# Nanobody changes against a ribonuclease P protein

The target is the ribonuclease P protein component from Cytophagales.

Target sequence: MFNFPVSERLKSKKIIKQLFSKGKDEFVFPLKVKFILHQTPSSVPPQVLFTVPKRNFKHAVDRNAIKRLLKEAYRLNKHLLKDKAGNYKIATIGFVYIAKEKLPFERIQRKTILIFERFNEKTS

Starting nanobody, numbered sequentially like the target: QVQLVESGGGLVQAGGSLRLSCAASGFTTPIPLMAWYRQAPGKEREWVAAIFVTTGITKYADSVKGRFTISRDNAKNTVYLQMNSLKPEDTAVYYCYVIDDRTYWGQGTQVTVSA

All structures and outcomes here are computed predictions, and none comes from a binding measurement.

## Around target L80 and I113

Step 1. With the starting nanobody as the template, what do L33F in CDR1 and D100E in CDR3 do?

Result: The modelled interaction gets weaker. Binder F33 rests against target L80 and I113, as leucine did, but E100 trades the salt bridge to target R110 for a backbone hydrogen bond. Binder P30 also loses its bond to R110. New CDR3 contacts apparently fail to compensate, though neither change can be blamed alone.

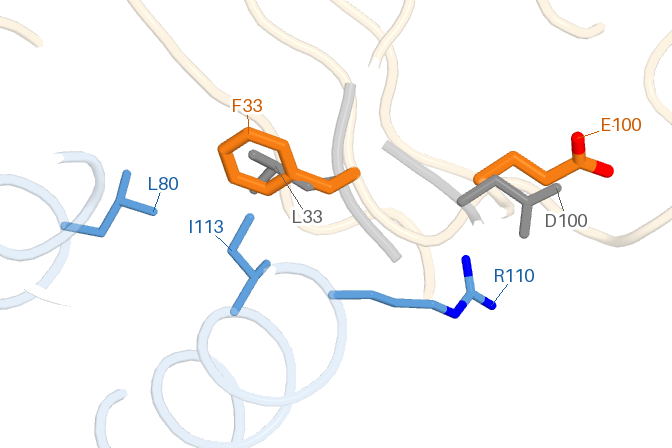
L33F and D100E beside target L80, R110 and I113, with old side chains gray, new ones orange and target residues blue. The close-ups each come from a single predicted structure, whose polar contacts are dashed; only those that persist from model to model count as bonds in the text.

Step 2. How does the template respond to T29W in CDR1 and F52L in CDR2?

Result: Binding becomes far less likely, by the model, and no reliable pose emerges. Binder T29 had no stable contact, whereas F52 lay against target L80, I113, F116 and E117. Leucine may be too small for this largely hydrophobic patch.

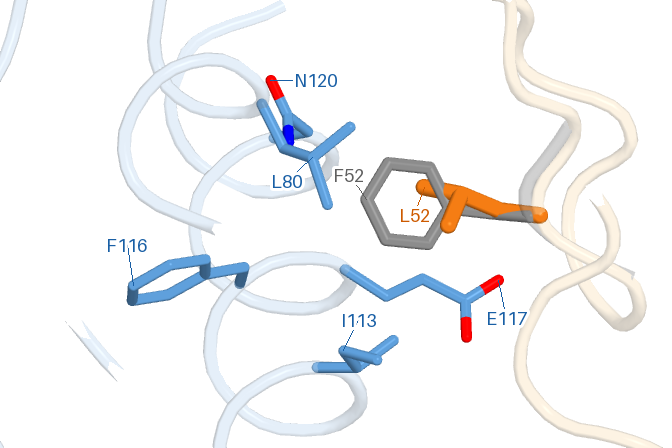
F52L, laid onto the template's pose, near target L80, I113, F116 and E117.

Step 3. What if F52L is paired with Y97F in CDR3?

Result: The predicted interaction is again much weaker, with no dependable placement. Binder Y97 only grazed target Q109, so losing the F52 ring, common to both steps, is the likelier cause.

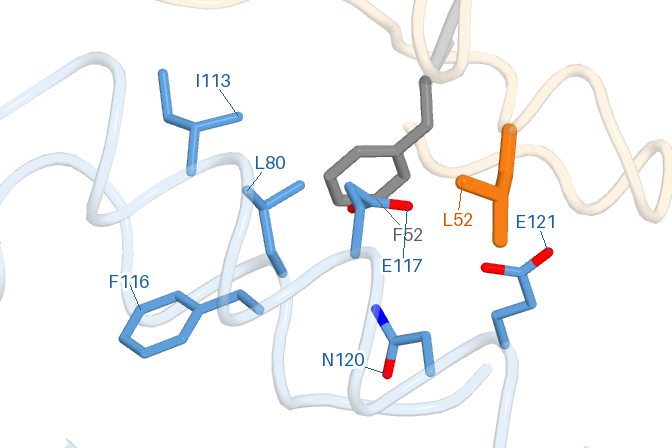
F52L near target L80, I113, F116 and E117.

Step 4. What follows from L33Y with T54S in CDR2?

Result: The design is less likely to bind, by the model. Binder Y33 keeps leucine's partners, and S54 gains a hydrogen bond to target E117. However, binder F52 loses target F116 and P30 loses its bond to R110, perhaps because the loops shift to accommodate tyrosine.

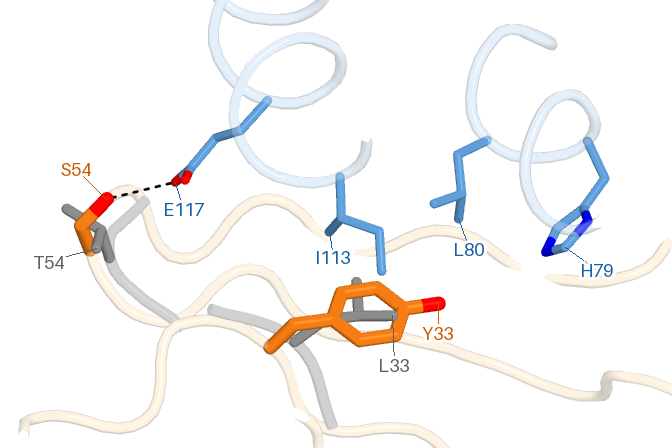
L33Y and T54S with target H79, L80, I113 and E117.

## Beside the target's glutamates

Step 5. Does T103S in CDR3 matter?

Result: The modelled interaction stays about the same, so the template stands. Both side chains only brush target E106 and Q109, and a new contact from binder R102 to E106 brings no evident benefit.

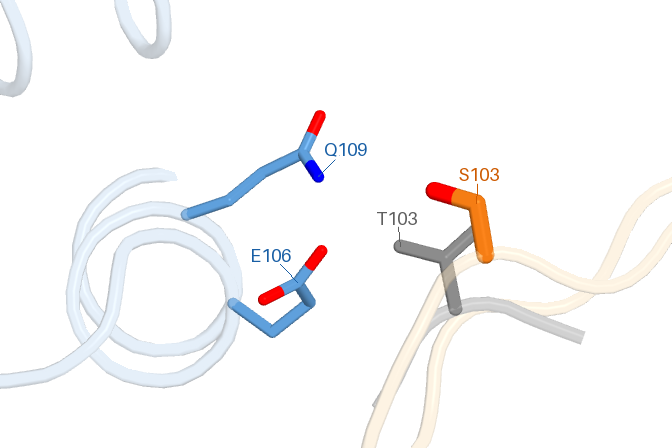
T103S beside target E106 and Q109.

Step 6. What happens with T55D in CDR2 and D101E in CDR3?

Result: The model finds binding far less likely and cannot place the nanobody reliably. Binder T55 hydrogen-bonded to target E117 and nestled against E121, while D101 was peripheral. An aspartate facing two glutamates would probably be repelled.

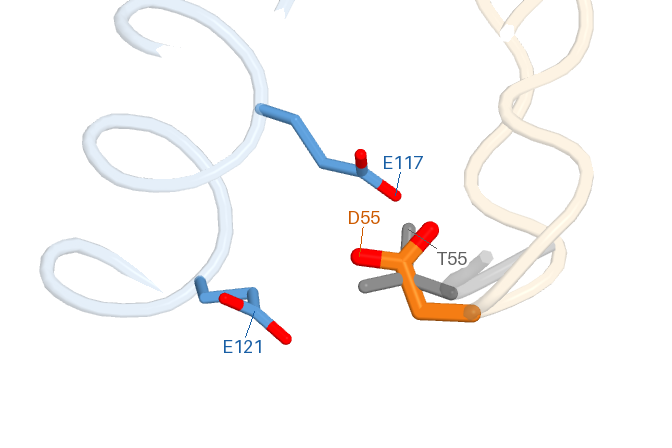
T55D, laid onto the template's pose, beside target E117 and E121.

Step 7. And T55H alone?

Result: The modelled interaction gets much weaker. Binder H55 retains threonine's contacts and even adds a hydrogen bond to target E121, so the contacts do not explain the drop. This position may simply suit a smaller side chain.

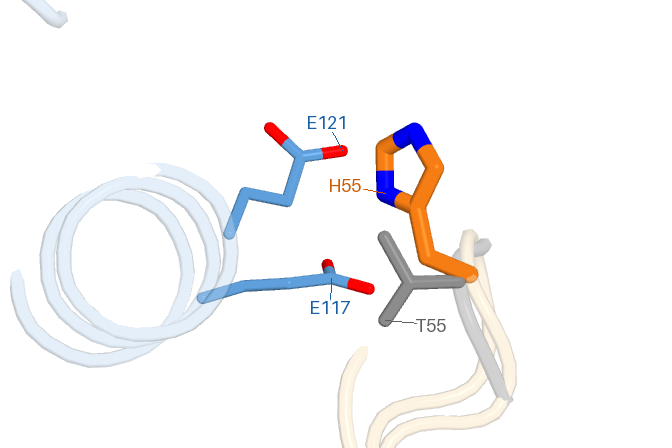
T55H beside target E117 and E121.

Step 8. How do F52S and, in CDR3, I99F fare?

Result: Predicted binding is far less likely, and the pose is uncertain. Serine removes the ring from the hydrophobic patch, while phenylalanine adds bulk where binder I99 met target Q109 and I113. Either could be responsible.

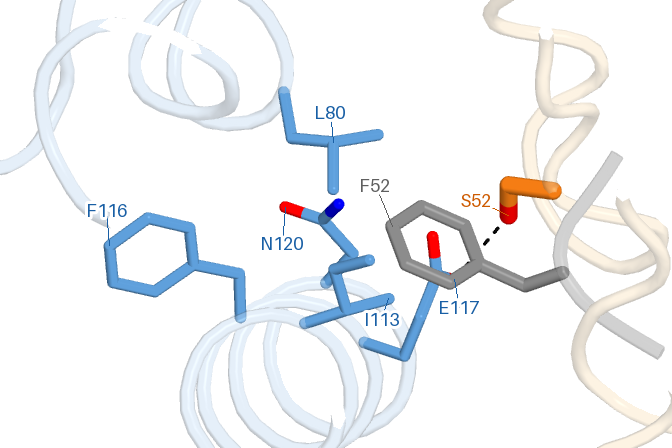
F52S near target L80, I113, F116 and E117.

Step 9. What do D101V and R102D do in CDR3?

Result: They weaken the modelled interaction greatly. Binder D102 puts a negative charge close to target E106, where arginine offered the opposite charge. V101 also gives up aspartate's faint contacts with target R107 and R110. Both changes plausibly worsen the charge match.

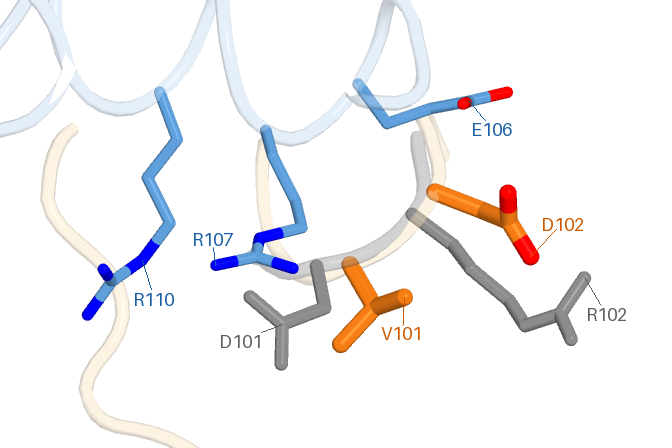
D101V and R102D near target E106, R107 and R110.

Step 10. What about F52G with T54D?

Result: By the model, this design is much less likely to bind, and it finds no convincing pose. Glycine leaves the hydrophobic patch uncovered, and binder D54 would bring an acid toward target E117. The two effects cannot be separated.

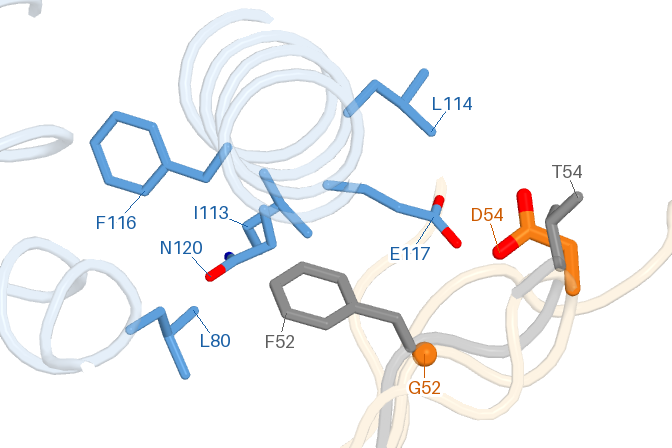
F52G and T54D, laid onto the template's pose, near target L80, I113, F116 and E117.

Step 11. How does T54N combine with D101E?

Result: The predicted interaction is essentially unchanged, and neither change is kept. Binder N54 hydrogen-bonds to target E117, which threonine hardly reached, while E101 stays peripheral. That D101E is tolerated here points to T55D as the problem in step 6.

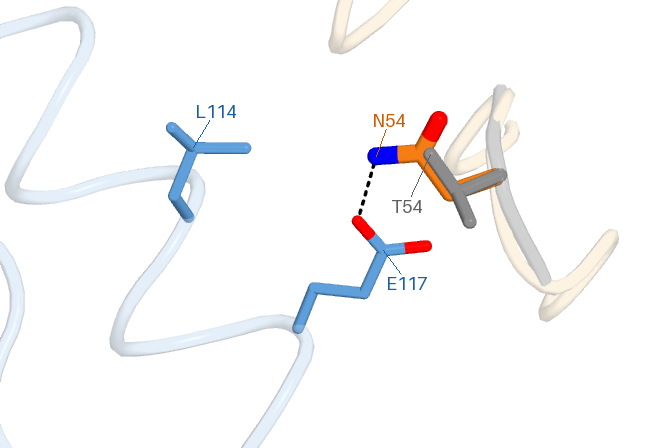
T54N near target L114 and E117.

## Along the helix from E106 to E121

Step 12. What comes of P32I in CDR1 with T55S?

Result: The modelled interaction gets stronger, and this design becomes the template. Binder I32 keeps proline's contacts with target R110 and L114 and adds I113, while S55 preserves threonine's bonds. Binder D101 gains a salt bridge to R110, though I99 eases away from target Q109. Broader hydrophobic coverage may help, but neither change is tested alone.

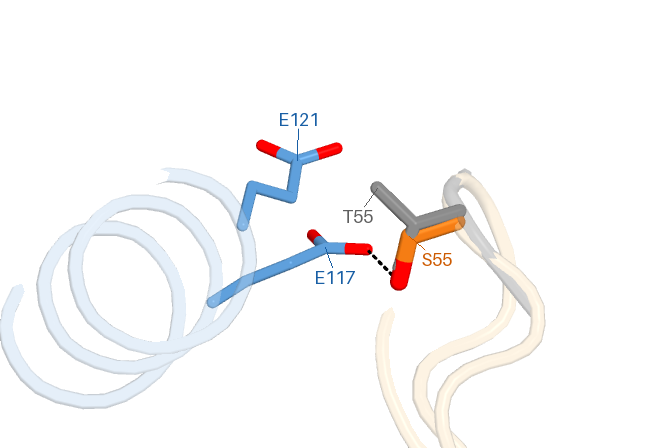
T55S beside target E117 and E121.

Step 13. What is the effect of I99E and R102F in CDR3?

Result: Binding is far less likely in the model, which settles on no trustworthy pose. Both binder residues made only light contacts. Still, E99 would bring charge near hydrophobic target I113, and F102 removes a positive charge near target E106.

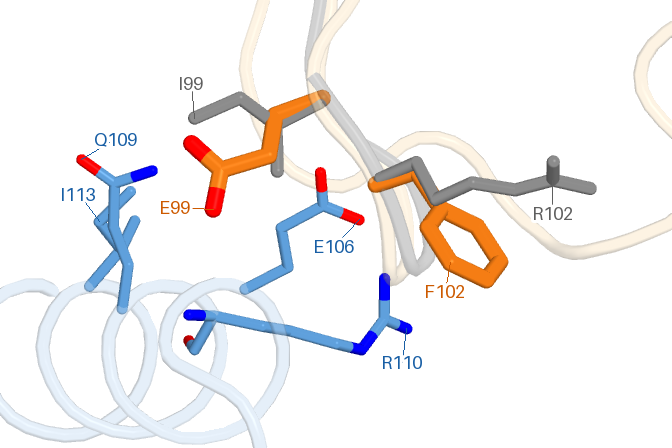
I99E and R102F, laid onto the template's pose, near target E106, Q109, R110 and I113.

Step 14. How do I57S and K59E in CDR2 perform?

Result: The predicted interaction weakens sharply, leaving the pose unresolved. Binder I57 leaned on target N120 and E121. K59 lay along target L80 and hydrogen-bonded to N120 and the K82 backbone. Serine offers less surface, and glutamate cannot donate hydrogen bonds as lysine does.

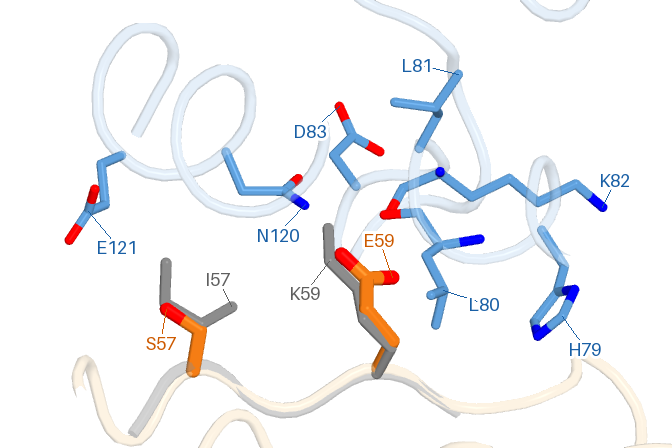
I57S and K59E, laid onto the template's pose, near target L80, K82, N120 and E121.

Step 15. What does T54R do by itself?

Result: The design is more likely to bind, by the model, and becomes the template. Binder T54 scarcely reached target E117, but arginine lies against it and forms salt bridges with both E117 and E121. Its reach and positive charge probably supply what serine and asparagine could not.

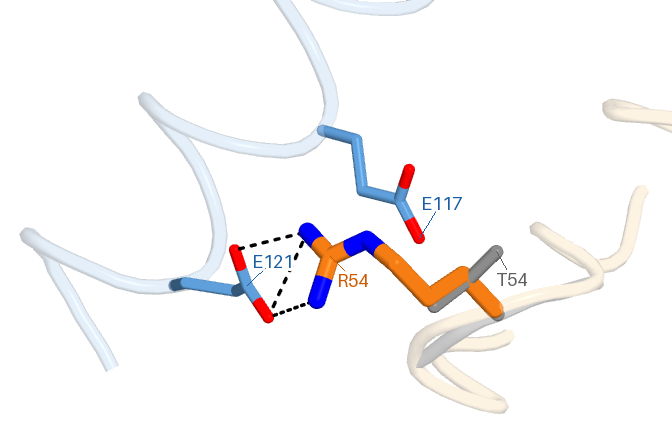
T54R beside target E117 and E121.

## The edges and middle of the interface

Step 16. Does D101E alone alter this template?

Result: The modelled interaction holds about level, and the change is not kept. Binder E101 loses aspartate's salt bridge to target R110, suggesting that this bridge contributes little.

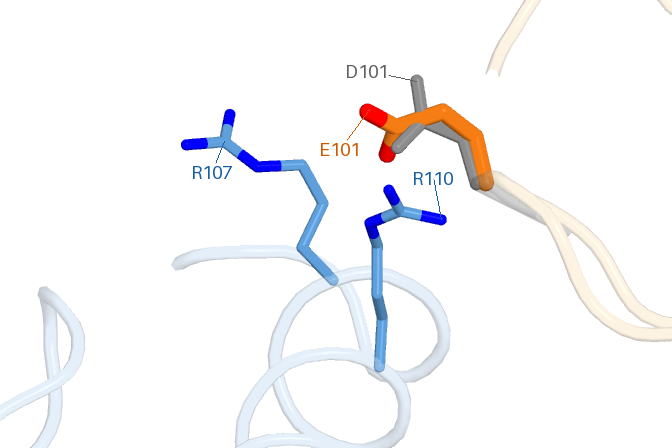
D101E near target R107 and R110.

Step 17. What does I57S do without K59E?

Result: It makes the modelled interaction much weaker. Binder S57 only skims target N120 and no longer reaches E121, which neighbouring S55 also stops resting against. Isoleucine's bulk seems to seat this end of CDR2, and its loss could account for step 14.

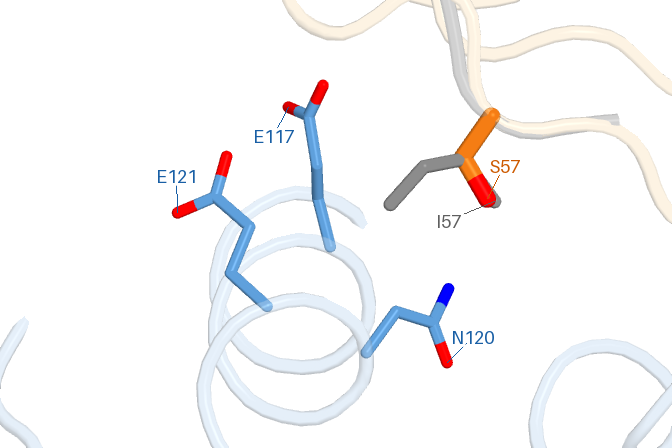
I57S near target E117, N120 and E121.

Step 18. What happens when L33F is paired with D100S?

Result: The modelled interaction grows stronger, and both changes are kept. Binder F33 still meets target L80 and I113. S100 retains the backbone hydrogen bond to target R110, aspartate's only contact in this template. Binder W47 gains target L80, I99 regains Q109 and R102 gains E106, while the D101 salt bridge goes. L33F fared differently in step 1, so its partner or the altered template probably matters.

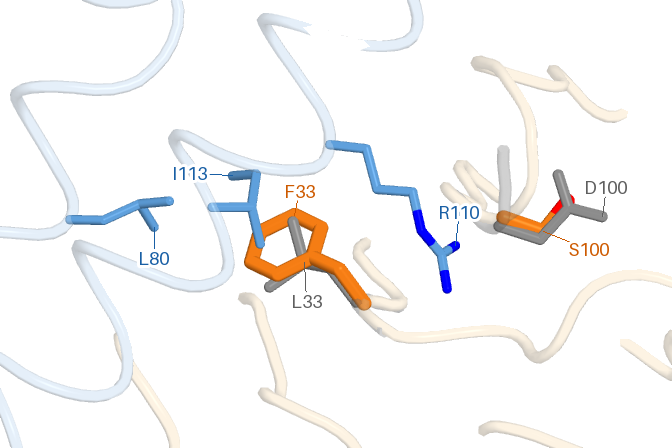
L33F and D100S beside target L80, R110 and I113.

## What this target wants

The best design carries P32I, L33F, T54R, S55 in place of T55, and D100S. By the model, it is far more likely to bind than the starting nanobody, and its interface is confidently predicted.

Final sequence: QVQLVESGGGLVQAGGSLRLSCAASGFTTPIIFMAWYRQAPGKEREWVAAIFVRSGITKYADSVKGRFTISRDNAKNTVYLQMNSLKPEDTAVYYCYVISDRTYWGQGTQVTVSA

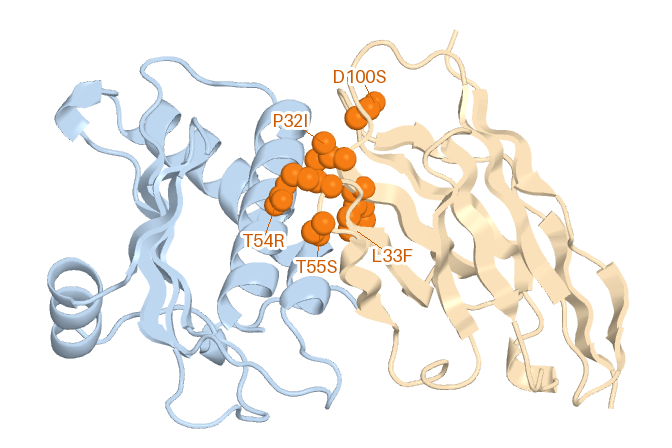
The final complex, with the target pale blue, the binder pale orange and side chains that differ from the start as orange spheres.

The predictions favor hydrophobic cover over target L80, I113, L114 and F116. Binder F52 appears central, since every design replacing it fares far worse, although always with a second change. I32, F33 and I99 extend that cover.

At target E117 and E121, they favor arginine at binder position 54, a small hydroxyl side chain at 55 and isoleucine's bulk at 57. Binder K59 supplies hydrogen bonds to target N120 and the nearby backbone. Target R110 is held by backbone bonds from binder P30 and S100, and a salt bridge there seems optional.

The predictions argue against shrinking binder F52 or I57, against histidine at 55, and against acids at 54, 55, 59, 99 or 102, though those acids appear only in paired changes. An extra hydrogen bond does not by itself ensure stronger predicted binding.